# Reshaping a nanobody against a bacterial S23 ribosomal protein

The target is a bacterial protein annotated as S23 ribosomal protein, or possibly one domain of it. Its site is helical, with hydrophobic and aromatic side chains set among charged ones.

Target sequence: MRKFKELQIWQLGIEITKAIYKIAEKLPKEERFGIRSQMTRAAVSIPTNIAEGSSRQSDVDFRRFLEIALGSLYELETQLIVLKELSIIDNKELDPIFEIIEQESKMINRFMSKVKTFSNSPTPKPQHLTPKTQPK

Starting nanobody: QVQLQESGGGLVQPGGSLRLSCAASGSISSLFFMGWYRQAPGKQREPVAISLDIPLTVYAEPVKGRFTISRDNAQNKVYLQMNSLKPEDTAVYYCWLEDILSTEESWGQGTQVTVSS

The predicted pose of the binder on its target:
């Protein structure tokens, strides 16, 4: 079984994607190759990059893919703000999606921060250090 | 308020094993990190192992390959299996929980692990 499906950040990324496809169905057809296409691509990219990063052996590589997912999340958020500012979609329909996006952003940032904490530990050389003198 | 209770510490010979357990109670959200920190005498508390989610863990370099963290979200428990213990692993081990969204931290009172001949 692939373990990435158990990650809450991946699961929430799937929920964002589902919500975006529903909004995309409501857009005018003249937006098919414009913002509709960009939104669905950005949305799918979020869980896709989380899944890709989870396959990596390195915590640094995992964090890099989380950064890419966060970038796609911000791209998507910007596109939804454009829809809101142009009154293309009713605020009532967008507000729940903005809440989910905010939660996903916080979770991804928290995950990246914790992974970085271990990556920045002082690095004792294996043959030269007995790590008894400097805890973090 | 979250309350954490550790157990499973003790005295063990080098090369031995111990399993620490921690139970969380109180007002716990569904979105939290859990893990273990340790503090040796005269040193600062340092991270040992953190469970970011059930399938996603990070370890401090000195314990990689020897320690394994696991997590039971249904019971709000976290475990630390410590194998191939060394004298430098001697410390008070603290259970730790952080709410992901609010960033509020909770700490246990600690359990002593002593590795000596």
């Amino acid at each position: 079984m692939r373990k990435f499906k158990e990650l809450q950040i991946w699961q929430l990324g799937i929920e964002i994607t589902k919500a975006i496809y529903k909004i995309a169905e409501k857009l005018p057809k003249e937006e098919r190759f414009g913002i509709r296409s960009q939104m669905t691509r950005a949305a799918v990219s979020i869980p896709t990059n989380i899944a890709e990063g989870s396959s990596r052996q390195s915590d640094v590589d995992f964090r890099r893919f989380l950064e890419i997912a966060l970038g796609s999340l911000y791209e998507l958020e910007t596109q939804l703000i454009v829809l809101k500012e142009l009154s293309i979609i009713d605020n009532k329909e967008l507000d729940p999606i903005f809440e989910i996006i905010e939660q996903e952003s916080k979770m991804i940032n928290r995950f990246m921060s914790k992974v970085k904490t271990f990556s920045n530990s002082p690095t004792p050389k294996p043959q030269h250090l007995t790590p008894k003198t400097q805890p973090k | 308020q979250v309350q954490l209770q550790e157990s499973g510490g003790g005295l063990v010979q080098p090369g031995g094993s111990l399993r620490l357990s921690c139970a969380a109670s109180g007002s716990i959200s569904s979105l939290f990190f859990m893990g273990w920190y340790r503090q040796a005498p005269g040193k600062q508390r340092e991270p040992v192992a953190i469970s970011l989610d059930i399938p996603l863990t990070v370890y401090a370099e000195p314990v990689k390959g020897r320690f394994t963290i696991s997590r039971d979200n249904a019971q709000n428990k976290v475990y630390l299996q410590m194998n191939s213990l060394k004298p430098e692993d001697t410390a008070v081990y603290y259970c730790w929980l952080e709410d992901i969204l609010s960033t509020e931290e909770s700490w246990g009172q600690g359990t002593q692990v002593t590795v000596s001949s």

Numbering runs sequentially along each chain, without an antibody scheme. Every structure and binding effect here is computed, not measured.

At the start, the binder's CDR2 reaches target Leu7, Gln8 and Phe111, and joins the framework around target Phe118. CDR1 and CDR3 meet target Met107, Arg110 and Lys114. Each mutant is built on the incumbent, the best design so far, and only improvements carry forward.

## Asp53Thr

Swapping in threonine in place of Asp53 is predicted to leave a far weaker binder. The CDR2 aspartate lies against target Leu7, Gln8 and Phe111 and hydrogen-bonds to the side chain and backbone of Gln8. Threonine may fail to replace those bonds, but the mutant cannot be placed reliably enough to tell.

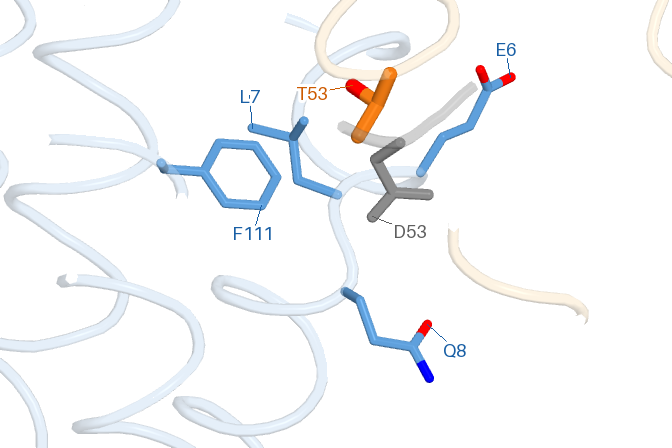
Asp53Thr, with the old side chain gray, the new one orange, and target Glu6, Leu7, Gln8 and Phe111 blue. Dashes in these pictures mark polar contacts in a single prediction; the text counts only contacts that most of the models share.

## Asp53Ala, Pro55Gly, Leu101Val

With alanine in place of Asp53, glycine in place of Pro55 and valine in place of Leu101, modelled binding gets worse. CDR2 gives up its bonds to target Gln8 and the proline's packing against Lys3, Glu6 and Leu7. In CDR3, valine loses target Gln103 and Lys106. The pose shifts, and any of these smaller residues could be responsible.

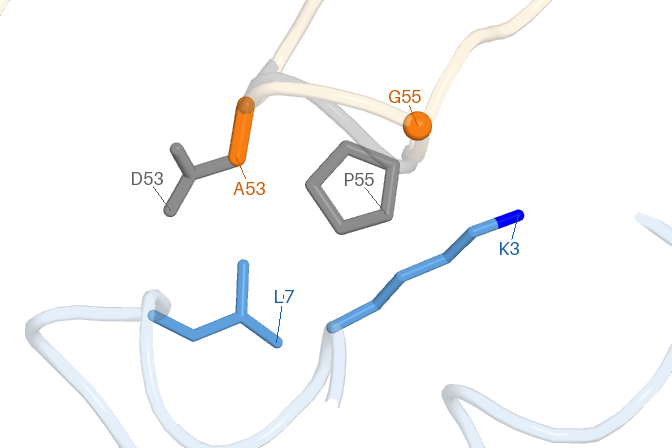
Asp53Ala and Pro55Gly near target Lys3 and Leu7, with the old binder superposed on the new pose.

## Asp53Ala, Val58Arg, Ile100Val, Leu101Ile

Alanine in place of Asp53, arginine in place of Val58, valine in place of Ile100 and isoleucine in place of Leu101 are together expected to loosen binding. The CDR2 arginine adds a salt bridge to target Asp59, while the CDR3 pair keeps its partners except target Lys106. Alanine again forfeits the Gln8 bonds, which may outweigh the new bridge.

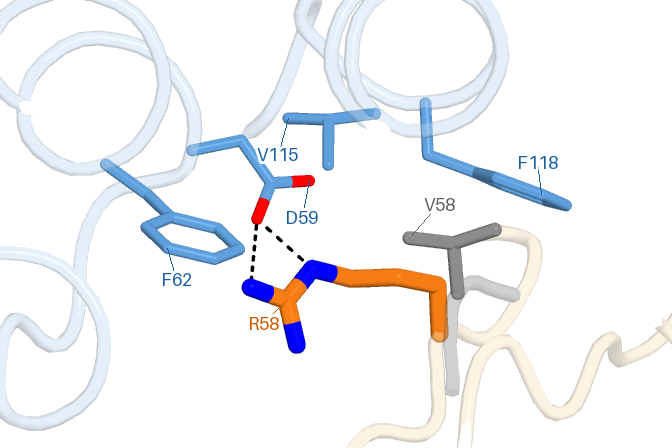
Val58Arg with target Asp59, Phe62, Val115 and Phe118.

## Asp53Ala, Val58Ile, Thr103Gly

The mutant with alanine in place of Asp53, isoleucine in place of Val58 and glycine in place of Thr103 is predicted to associate less readily than the incumbent. Isoleucine picks up target Val115, and the CDR3 backbone gains hydrogen bonds to target Arg110. Yet alanine only grazes target Leu7, and the missing aspartate remains the common suspect.

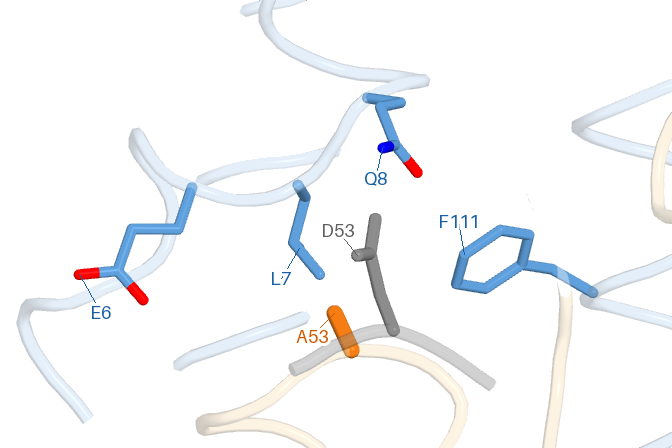
Asp53Ala with target Glu6, Leu7, Gln8 and Phe111.

## Phe33Leu, Asp53Asn, Ile54Asp, Glu98Asp

Leucine in place of Phe33, asparagine in place of Asp53 and aspartate in place of both Ile54 and Glu98 produce looser computed binding than the incumbent. Without its ring, CDR1 position 33 loses target Arg110 and Phe111. The shorter acid at 98 keeps the salt bridge to target Arg110 but drops Lys114. Asparagine fails to preserve the Gln8 bonds, and position 54 stays peripheral.

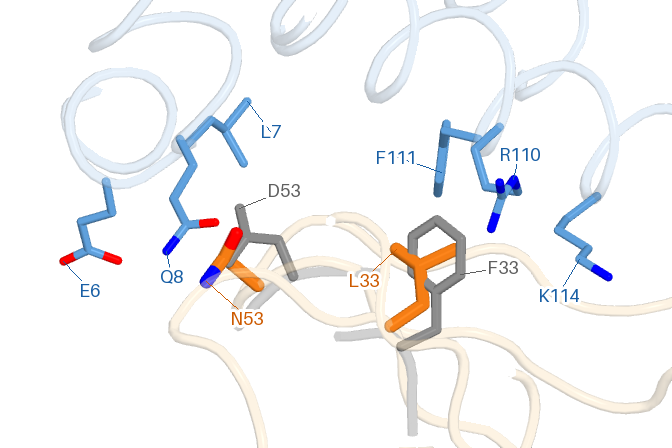
Asp53Asn and Phe33Leu with target Leu7, Gln8, Arg110, Phe111 and Lys114.

## Val58Arg

Once it has arginine in place of Val58, the binder is predicted to hold the target about as before. Arginine maintains contact with target Phe118 and pairs with Asp59, while binder Leu101 loses target Gln103. The bridge may do little more than repay the cost of desolvating its charges.

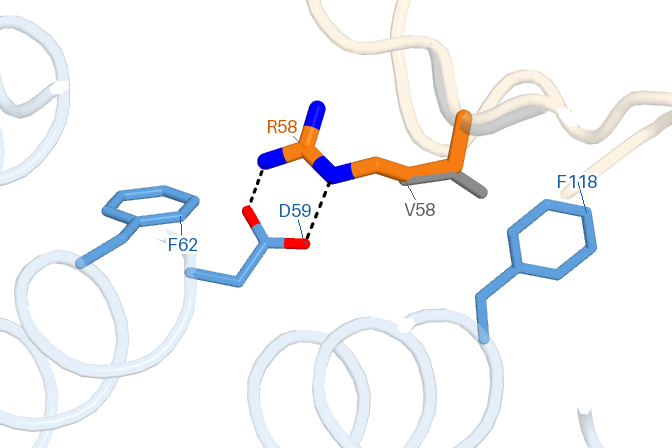
Val58Arg near target Asp59, Phe62 and Phe118, with the old binder superposed on the new pose.

## Leu31Lys, Leu56Met, Val58Arg, Ile100Val

Swapping in lysine in place of Leu31, methionine in place of Leu56, arginine in place of Val58 and valine in place of Ile100 gives a stronger predicted binder, the new incumbent. Each position retains its partners, with methionine against target Leu7, Phe62 and Phe111, and the Asp59 bridge forms again.

A shifted pose brings binder Arg45 and Trp107 onto target Pro131 but costs Asp53 its bond to the Gln8 side chain. Arginine alone is neutral, so the gain presumably needs at least one companion substitution.

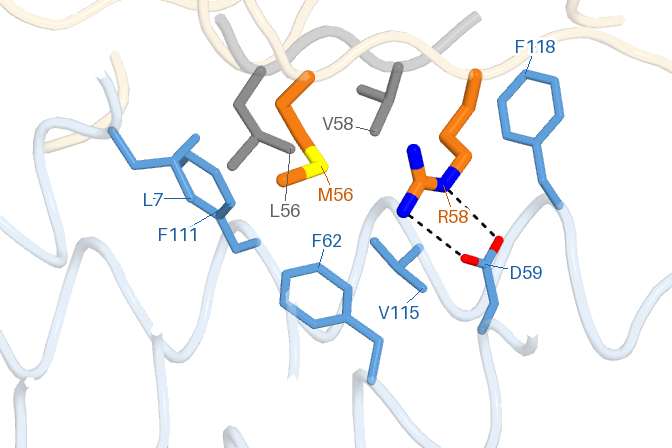
Leu56Met and Val58Arg with target Leu7, Asp59, Phe62, Phe111 and Phe118.

## Met56Gln, Trp96Gln, Glu98Asp, Leu101Glu

When it comes to glutamine in place of both Met56 and Trp96, aspartate in place of Glu98 and glutamate in place of Leu101, predicted binding gets worse. New polar bonds reach target Gln103, Lys106 and Lys114. However, position 56 loses target Phe62, and no indole remains against Lys114. Nonpolar packing may be worth more here than the bonds replacing it.

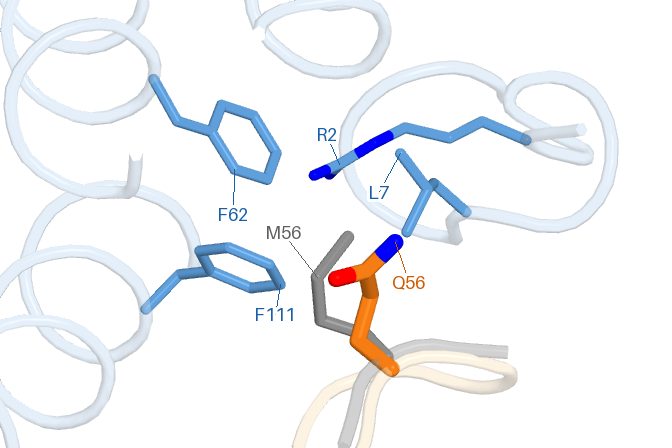
Met56Gln with target Arg2, Leu7, Phe62 and Phe111.

## Met34Val, Asp53Thr, Thr57Ala

The mutant carrying valine in place of Met34, threonine in place of Asp53 and alanine in place of Thr57 is expected to bind more loosely than the incumbent. Threonine keeps target Leu7 but loses the Gln8 backbone bond without finding another. Positions 34 and 57 have no lasting contact with the target, so any effect of theirs is probably indirect.

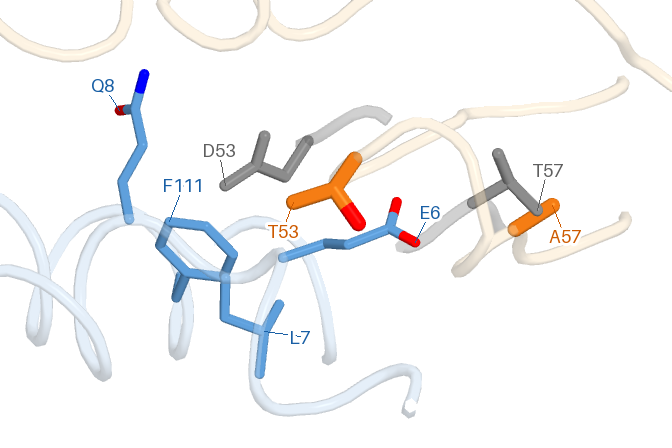
Asp53Thr and Thr57Ala with target Glu6, Leu7, Gln8 and Phe111.

## Pro55Ser, Leu101Ile, Thr103Gly

Serine in place of Pro55, isoleucine in place of Leu101 and glycine in place of Thr103 produce tighter modelled binding, and all carry forward. Serine trades the proline's packing for a hydrogen bond to target Glu6, while isoleucine exchanges target Lys106 for Met107.

The backbone of binder residues 100 to 102 now hydrogen-bonds to target Arg110. Similar bonds appear in the earlier Gly103 mutant, suggesting that glycine lets CDR3 settle around the arginine, though it is never tested alone.

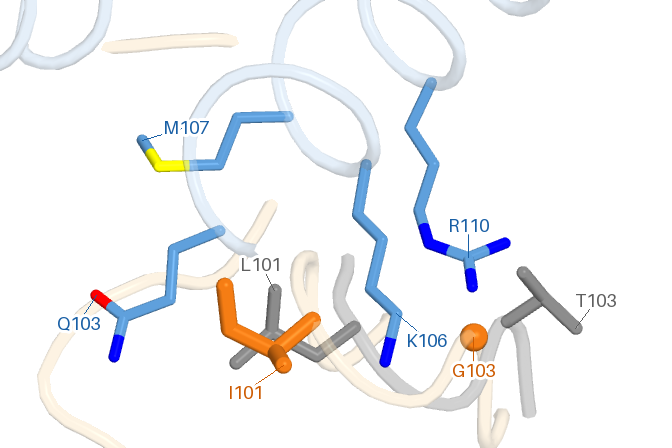
Leu101Ile and Thr103Gly with target Gln103, Lys106, Met107 and Arg110.

## Ser30Asn, Asp53Thr, Ser102Thr

With asparagine in place of Ser30 and threonine in place of both Asp53 and Ser102, the mutant is predicted to bind more tightly and becomes the incumbent. Thr53 gives up target Gln8, but this time hydrogen-bonds to Glu6 while staying against Leu7. Binder Asn30 remains marginal, and Thr102 preserves its backbone bond to target Arg110.

Threonine at 53 is very costly in the starting design. Perhaps the nearby Ser55 now lets CDR2 accommodate it, although other differences could contribute.

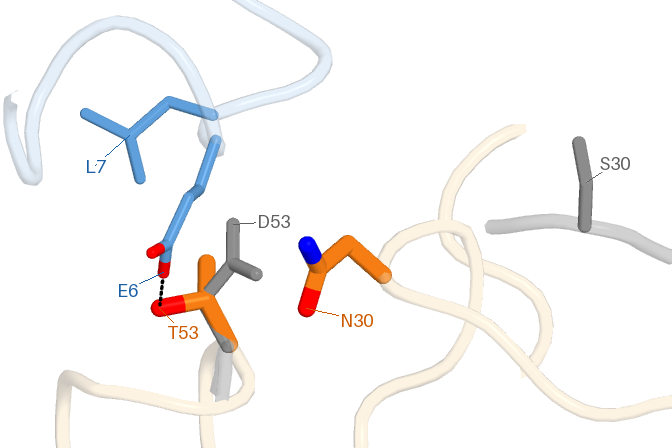
Asp53Thr and Ser30Asn near target Glu6 and Leu7, with the old binder superposed on the new pose.

## Phe33Trp, Arg58Gly, Ile101Ala, Glu105Asp

Once it takes tryptophan in place of Phe33, glycine in place of Arg58, alanine in place of Ile101 and aspartate in place of Glu105, the binder has about the same computed affinity, so the incumbent stays. Tryptophan covers target Arg110, Phe111 and Lys114, as phenylalanine does. Glycine and alanine shed the Asp59 bridge and some packing, possibly offset by gains such as Asp105's salt bridge to target Lys136.

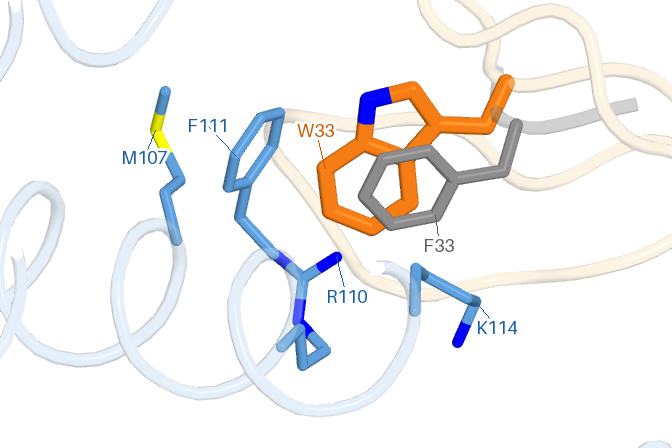
Phe33Trp with target Met107, Arg110, Phe111 and Lys114.

## Asp99Ser

Swapping in serine in place of Asp99 leaves a stronger predicted binder, which becomes the incumbent. Both residues only skim target Arg110, so the contacts do not explain the gain. An effect on CDR3 shape or solvation is possible.

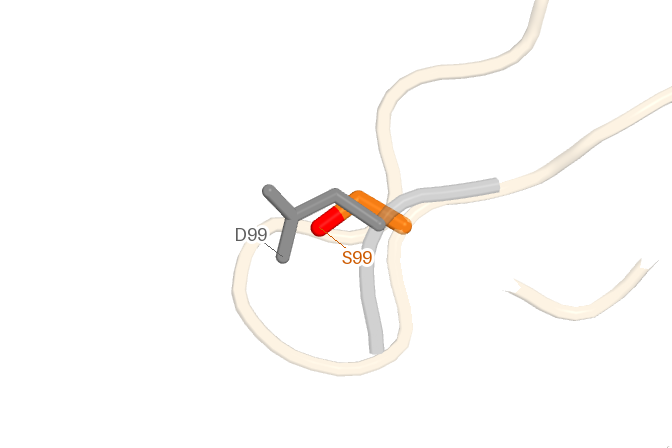
Asp99Ser, with no target residue near enough to draw.

## Ser55Gly, Met56Ile, Ile101Val

With glycine in place of Ser55, isoleucine in place of Met56 and valine in place of Ile101, modelled binding gets worse. The pose shifts, and binder positions 53 and 55 both lose their bonds to target Glu6. Position 56 leaves target Lys3 and Leu7 for Phe62, while valine keeps its backbone bonds but loses target Met107. The disrupted CDR2 contacts are a plausible cause.

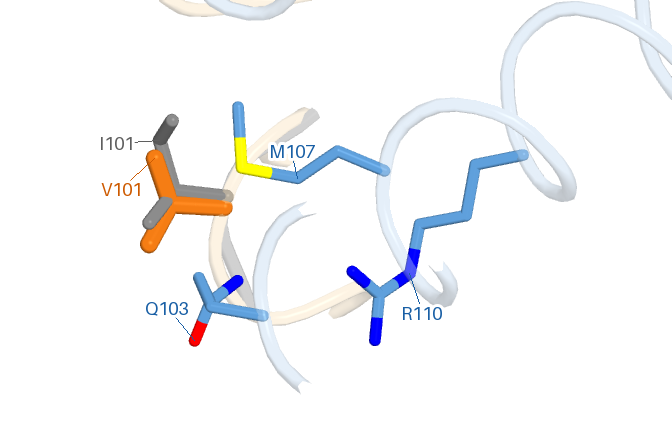
Ile101Val near target Gln103, Met107 and Arg110, with the old binder superposed on the new pose.

## Ile50Val

Valine in place of Ile50 is predicted to be essentially indistinguishable from the incumbent, and is not kept. The shorter CDR2 side chain retains target Phe118 and loses Lys114, a contact apparently dispensable at this position.

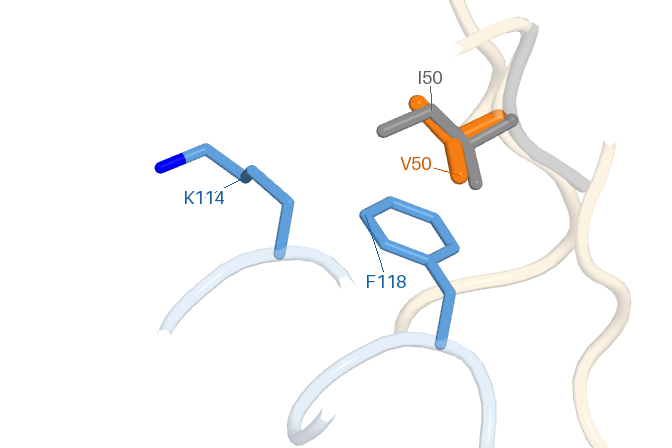
Ile50Val with target Lys114 and Phe118.

## The resulting design and what the target wants

The best design overall is the Asp99Ser mutant, predicted to bind far better than the start through a confidently modelled interface. It has acquired Asn30, Lys31, Thr53, Ser55, Met56, Arg58, Ser99, Val100, Ile101, Thr102 and Gly103.

Final sequence: QVQLQESGGGLVQPGGSLRLSCAASGSISNKFFMGWYRQAPGKQREPVAISLTISMTRYAEPVKGRFTISRDNAQNKVYLQMNSLKPEDTAVYYCWLESVITGEESWGQGTQVTVSS

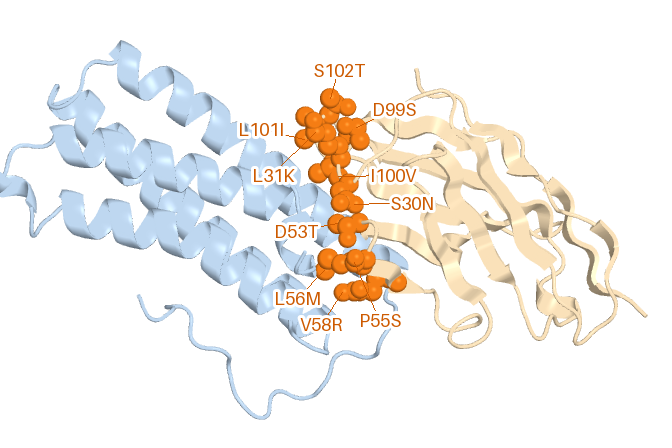
The final complex, with the target pale blue, the binder pale orange and the substituted side chains as orange spheres.

In CDR2, the predictions favor small hydrogen-bonding side chains at 53 and 55, here threonine and serine engaging target Glu6, with a hydrophobic residue at 56 against Leu7. Binder Pro47, an aliphatic residue at 50 and Arg58 cover target Phe118, though the arginine's salt bridge looks optional.

Around target Met107, Arg110, Phe111 and Lys114, they favor aromatics at binder positions 33 and 96, glutamate at 98, and branched hydrophobic residues at 100 and 101. Serine is preferred to aspartate at 99, the only gain isolated to one substitution, and glycine at 103 accompanies a backbone that grips Arg110.

They disfavor combinations that leave position 53 without a hydrogen-bond partner, put glycine at 55, or trade aromatic and hydrophobic packing for polar contacts.